A binder for this site on phosphoglucomutase, from unclassified Candidatus Aminicenantes, faces mixed chemistry: greasy helices lie beside strands and loops bearing both kinds of charge. It must cover nonpolar surface without leaving buried polar groups unpartnered.

Target: MAVKGWRGGIARSVATTHLIDRIARAYDLPVYRTKVGFKFLADLWLQNKIVFGGEETASLAVARHLPEKDGIMAGLLTAEMVAASGRRLSDLIVGLFRKYGERIGLQKNIPSNPERTRNLRRLIKVPPSRLAGRPVENIETIEGIKFDFKGDDWVLLRTSGTEPLIRCYAEAGTKRDLRALVKAALEKLG

Starting minibinder: SEQEAADRRAFDLAGRMQEALEDGNAKGARRWAERLLELVKSGKVSPPVIGIIRFGFFLAAIRNRPVDDDDDERRSRYEILLDFLERVAAQ

Backbone model:
């Protein structure tokens, strides 16, 4: 079910970089979270519950109105247009990290099996208050289980809908922190 | 409508591309990307849907940006994503 009243904000999946959240905070915009996959965006689009590029240069399936000047949203859209004109998109991405802080992401698949699937379900039902030696700030179970930490660090475990895999996504400011989060999360599954 | 059907197909192709990338199937991801590019080139997909797909894959590229001592699969995903984004923008 799509969130009613999504207006003037940014929609992202639970597996999307929290660079978006940092940008949204800089512009005092709400962030709306969805399940992973373009099919959920398609459903929202076809139900007229999201827009892109509305009356302002809003980005990603969101806001037909931005109450603030368009700076970063126009920047993201302009960056795609500038990349079309010959600038390297990778340079623009580096620039965003420089302005809003480094985010390093990782995705790792492990084979699913009945034991790991059961452990994932148990983890969802009785989530820990600490992981990787860090207090958990927030837990989301929109799809699988996602642990949020101070500083926009996070780790997500979900099952694959198409392969016998459990997918681990994570993001942190350093490779060391990232590896610690992934290791701790996967250890909960066995 | 013809546009609505094209929009649905664009989202379907994008989903198949995304799943192939997440599965480490670079060859499959490139095949789906080519199909999606052809559909976009046809002019039948509405501009807002193209924008949603571009932005979604832009965010995926951010997550897959190589860092020091990267594995080949991550680098391949990043390269596929950037190539797609640049080629869609060229339309």
């Amino acid at each position: 079910m799509a969130v009613k009243g999504w207006r003037g904000g940014i929609a992202r999946s639970v597996a999307t970089t929290h660079l978006i959240d940092r940008i949204a905070r800089a512009y005092d915009l709400p962030v709306y979270r969805t399940k992973v996959g373009f099919k959920f965006l398609a459903d929202l689009w076809l139900q007229n519950k999201i827009v892109f590029g509305g009356e302002e240069t809003a980005s990603l399936a969101v806001a037909r109105h931005l109450p603030e000047k368009d700076g970063i949203m126009a920047g993201l859209l302009t960056a795609e247009m500038v990349a079309a004109s010959g600038r390297r998109l990778s340079d623009l991405i580096v620039g965003l990290f420089r302005k809003y802080g480094e985010r390093i992401g990782l995705q790792k698949n492990i084979p699913s099996n009945p034991e790991r699937t059961r452990n994932l379900r148990r983890l969802i039902k009785v989530p820990p208050s600490r992981l990787a030696g860090r207090p958990v700030e927030n837990i989301e179970t929109i799809e699988g289980i996602k642990f949020d930490f101070k500083g926009d660090d996070w780790v997500l475990l979900r099952t694959s809908g198409t392969e016998p895999l459990i997918r681990c996504y994570a993001e942190a400011g350093t490779k060391r922190d990232l590896r610690a989060l992934v290791k701790a999360a996967l250890e909960k599954l066995g | 409508s013809e546009q609505e059907a094209a929009d649905r197909r664009a989202f379907d192709l994008a989903g198949r591309m995304q799943e192939a990338l997440e599965d480490g199937n670079a060859k499959g991801a490139r095949r789906w990307a080519e199909r999606l590019l052809e559909l976009v080139k046809s002019g039948k997909v509405s501009p807002p849907v193209i924008g949603i797909i571009r932005f979604g894959f832009f965010l995926a590229a951010i997550r897959n940006r190589p860092v020091d001592d990267d594995d080949d699969e991550r680098r391949s995903r990043y390269e596929i994503l950037l190539d797609f984004l640049e080629r869609v923008a060229a339309q």

All structures and binding outcomes here are computed rather than measured. Each step changes the working design, the best binder so far.

## Step 1

Q: Are E22K and D68N likely to hurt the interaction?

A: Yes, severely, the prediction says. Binder E22, in helix 1, forms salt bridges with target R158 and R167, while loop residue D68 hydrogen-bonds through its backbone to target K175. The variant has no reliable pose and is dropped. Lysine facing arginines suggests repulsion, though neither change is tested alone.

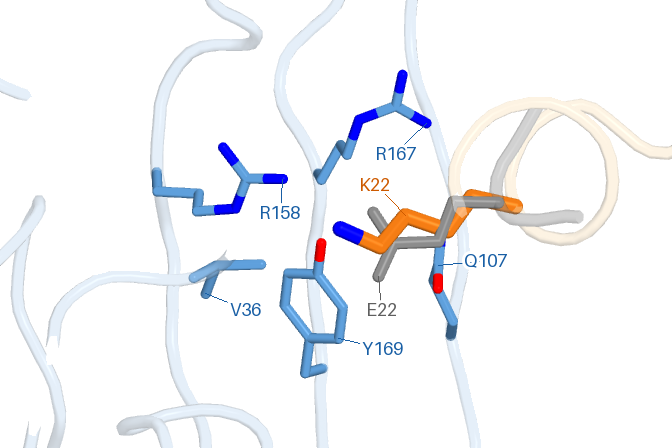
E22K near target R158, R167 and Y169, with the old side chain gray, the new one orange and target residues blue. Only one of the repeated predictions is pictured each time, with dashes for its possible hydrogen bonds; the text goes by what most predictions agree on, which may be fewer bonds.

## Step 2

Q: Where do P47E and R63P stand against the working design?

A: Ahead in predicted binding, so both are kept. In binder helix 3, R63 hydrogen-bonds to target A15's backbone and rests against Y169. Proline instead meets target T17 and makes a backbone-to-backbone hydrogen bond with G105, so a compact residue may seat the chain better. Binder E47 only grazes the target.

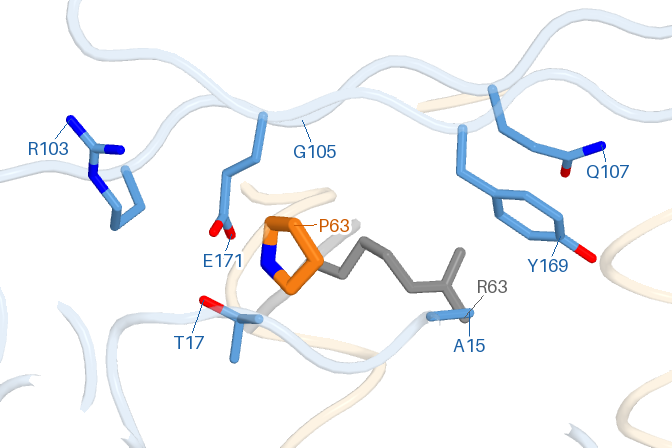
R63P with target A15, T17, G105 and Y169.

## Step 3

Q: Do P48E and L59Q weaken binding?

A: No, they are predicted to strengthen it, and both stay. Binder E48 keeps proline's packing against target W45 and F52 and adds a hydrogen bond to F52's backbone. Binder Q59 still touches target I20, as leucine does, but also bonds to A11's backbone. Both helix 3 positions seem to reward combining packing with polar chemistry.

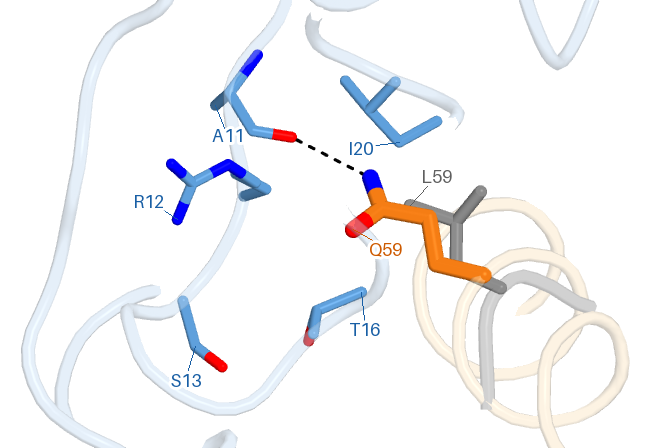
L59Q with target A11, R12, T16 and I20.

## Step 4

Q: Would V49Y and R65I make the binder hold any differently?

A: Yes, more weakly in the model, so they are discarded. Binder V49 rests on target W45, whereas tyrosine merely brushes L46. In the binder's loop, I65 keeps contact with target F97 but gives up arginine's salt bridge to E102. Either loss could matter.

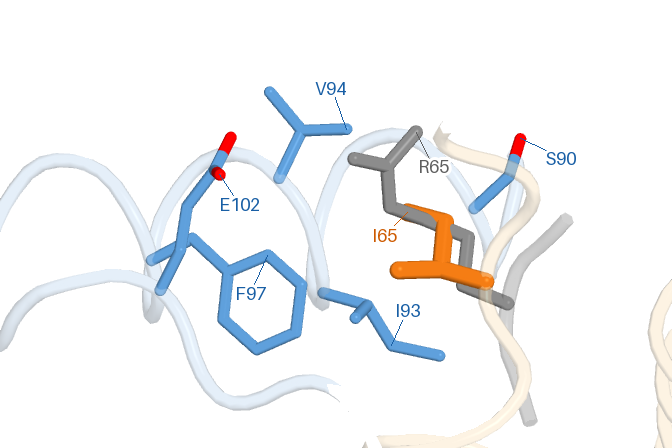
R65I with target I93, V94, F97 and E102.

## Step 5

Q: Would F11W, G51I and F58M tighten or loosen the grip?

A: Loosen it, by prediction, and none is kept. Binder W11, despite its size, loses phenylalanine's contact with target W45, and I51 hardly engages. Binder M58 leaves target L92, I93 and L96 for L76 and L89. A flexible chain may fill that hydrophobic patch less well than a ring.

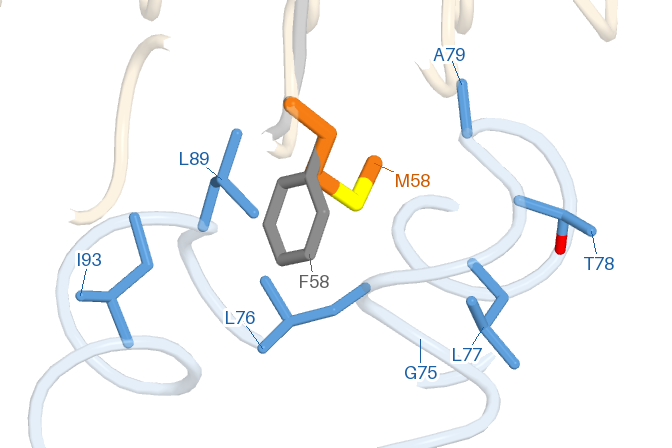
F58M with target L76, L89 and I93.

## Step 6

Q: Should we expect D7V and A14V to harm binding?

A: Yes, the computed loss is large, and both are dropped. These helix 1 positions still touch target W45 and F38, respectively, although binder F11 loses W45. The contacts do not explain so large a fall.

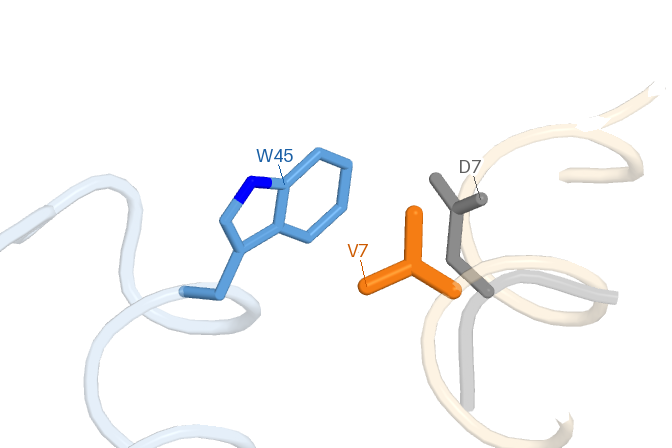
D7V beside target W45.

## Step 7

Q: How does a variant with F11Y and A14K compare?

A: Its predicted binding falls far behind, so it is set aside. Binder K14 still meets target F38, but Y11 loses target L41 and W45, and the pose shifts. Position 14 may have little room beside F38, which would also fit step 6.

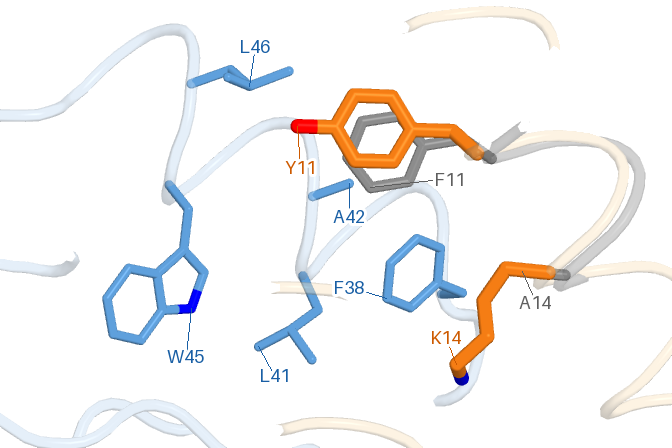
F11Y and A14K with target F38, L41, A42 and W45.

## Step 8

Q: Do R54I, R77K and Y78E weaken the interaction?

A: Yes, greatly in the model, and they are discarded. No dependable pose emerges. Binder R54 and R77 have no steady target partners to lose, but Y78, in helix 4, lies against target I93. Putting a charge beside that greasy side chain is one possible cause.

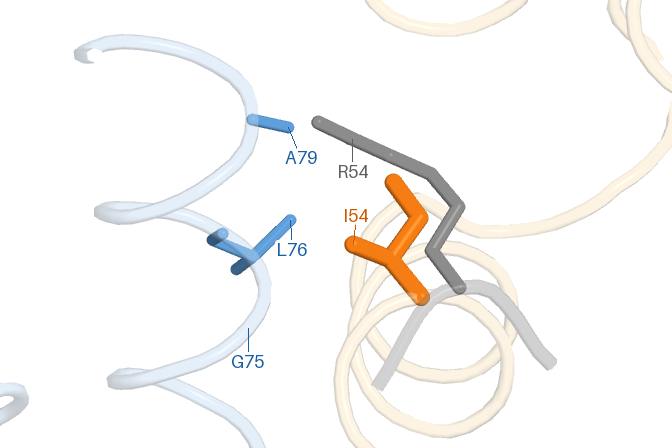
R54I near target G75, L76 and A79.

## Step 9

Q: Would Q59L and V67T alter binding?

A: Yes, it is predicted to weaken, so the working design stands. Binder L59 touches target T16 and I20 but cannot replace glutamine's hydrogen bond to A11. Binder T67 trades valine's contact with target I104 for a hydrogen bond to K175. Together with step 3, this suggests the amide at 59 is useful.

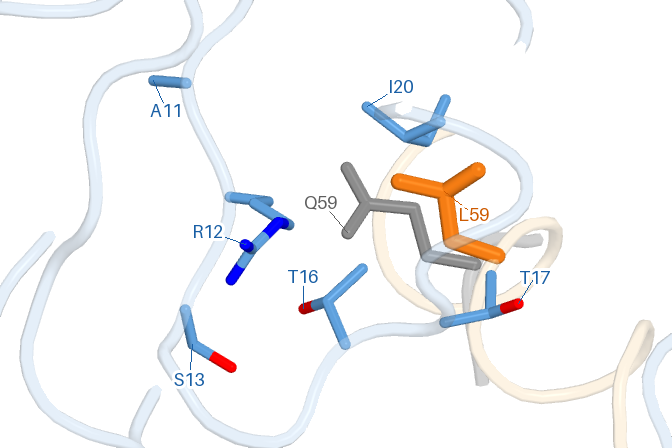
Q59L with target A11, R12, T16 and I20.

## Step 10

Q: Do D23Q, R65Y and V67T firm up or relax the hold?

A: They firm up the modelled hold, and all are carried forward. Binder D23 pairs with target R167 but sits near the like charge of E163. Neutral glutamine hydrogen-bonds to E163 instead, while binder E19 takes up R167 and T162. Binder Y65 spreads over target S90, I93, V94 and F97, and T67 again bonds to K175. Since Y65 also forgoes the E102 salt bridge, that bridge looks dispensable.

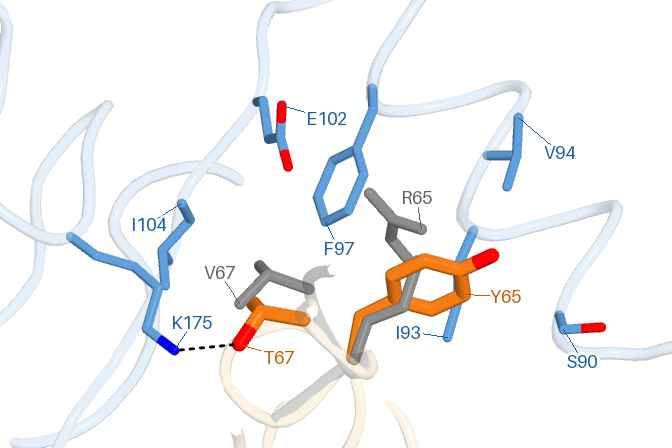
R65Y and V67T with target I93, V94, F97, E102 and K175.

## Step 11

Q: Are E19D, A60R and A61K likely to damage the interaction?

A: Yes, the predicted damage is heavy, and they are dropped. The model finds no trustworthy pose. Aspartate may be too short to reach target T162 and R167 as binder E19 does. Alternatively, long charged chains may not fit where helix 3's alanines skim target T16 and I93.

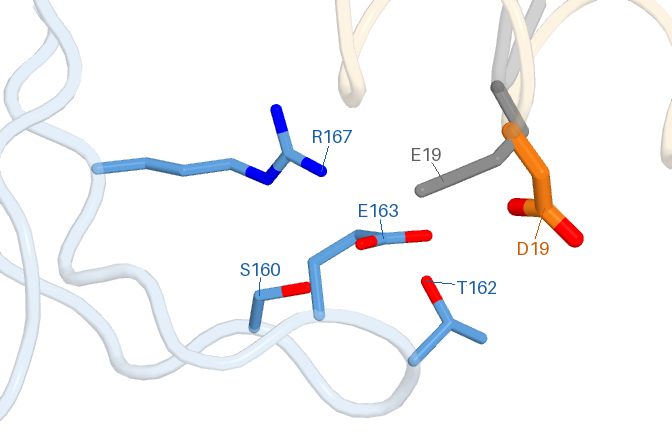
E19D laid onto the earlier design's pose, near target T162, E163 and R167.

## Step 12

Q: Where do E22K and Q23M place the binder?

A: Far behind in computed binding, so neither stays. Binder K22 loses glutamate's salt bridge to target R158 and hydrogen bond to Y169, and now confronts R158 with a like charge. Binder M23 touches target E163 and L165 but loses the E163 hydrogen bond. Charge reversal is the likelier culprit, echoing step 1.

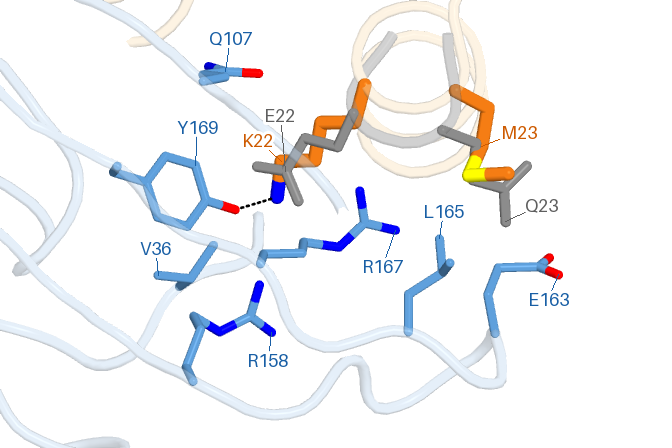
E22K and Q23M with target R158, E163, L165, R167 and Y169.

## Step 13

Q: Does making Q23D and P63R weaken binding?

A: Yes, sharply, according to the prediction, and both are discarded. Binder D23 again faces target E163 and pairs with R167, which binder E19 loses. Binder R63 bonds to the backbones of target A15, L106 and A170 but forfeits proline's link to G105. Extra hydrogen bonds need not compensate for repulsion or poorer seating.

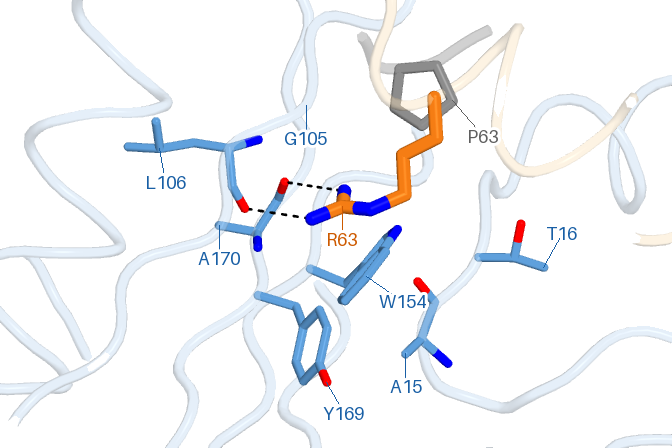
P63R with target A15, G105, L106, Y169 and A170.

## Step 14

Q: Would F11L and L82M change how the binder holds?

A: Yes, it is expected to hold more strongly, and both are adopted. In helix 4, M82 keeps leucine's contact with target L89 and extends to S90 and I93. Binder L11 only grazes target F38 and A42, where phenylalanine packs, so methionine's reach is the more visible, though unproven, explanation.

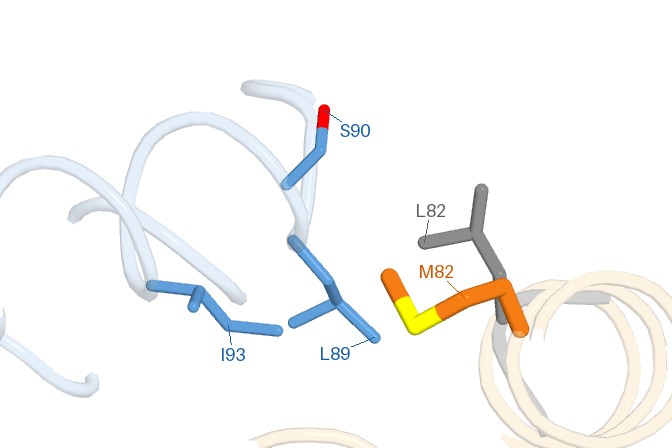
L82M with target L89, S90 and I93.

## Step 15

Q: Would E22R, F58Y and D68L tighten or loosen the grip?

A: Loosen it greatly, the model predicts, so they are dropped. No convincing pose forms. Binder R22 would bring positive charge to target R158 and R167, and Y58 a hydroxyl to the greasy L92, I93 and L96. The effect of L68 on the backbone bond to target K175 is unknown.

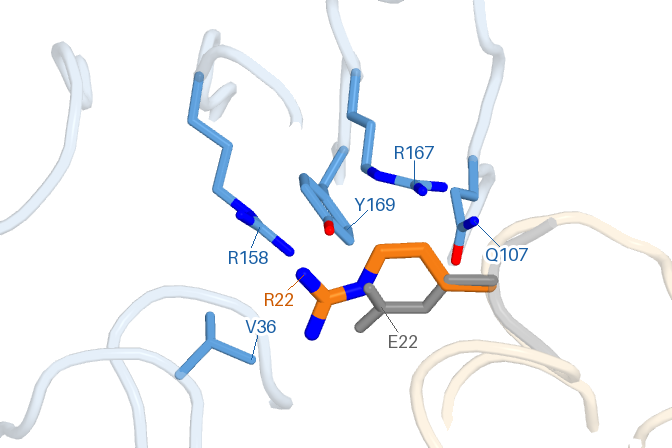
E22R laid onto the earlier design's pose, near target R158, R167 and Y169.

## What the target wants

The best design comes from step 14. Its predicted interface is confident, and its computed binding is far better than the start's.

Final minibinder: SEQEAADRRALDLAGRMQEALEQGNAKGARRWAERLLELVKSGKVSEEVIGIIRFGFFQAAIPNYPTDDDDDERRSRYEILMDFLERVAAQ

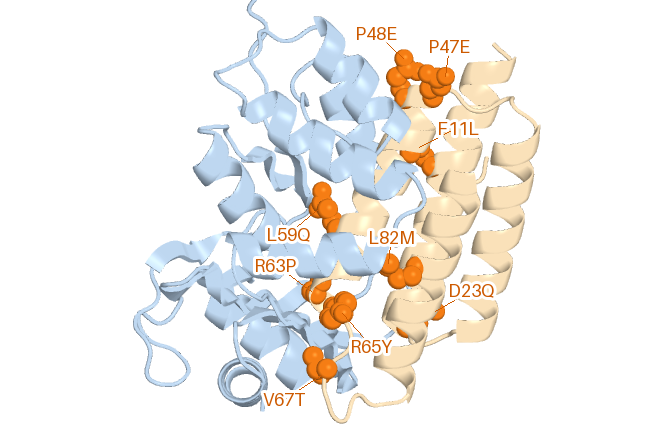
The final complex, with target pale blue, binder pale orange and side chains that differ from the start as orange spheres.

Since changes come in groups, single-position preferences are inferences. The predictions favor binder glutamates at 19 and 22 facing target R167 and R158, with neutral Q23 beside target E163. They favor nonpolar surface from binder F58, I62, Y65 and M82 along the target helix spanning L89 to F97, and from I52 and F57 against target W45 and F38. Binder Q59 and P63 supply hydrogen bonds to the target's backbone, and T67 one to target K175.

The same predictions argue against positive charge at binder position 22, an acid at 23, arginine at 63, replacing the phenylalanine at 58, and bulk at 14, 60 or 61.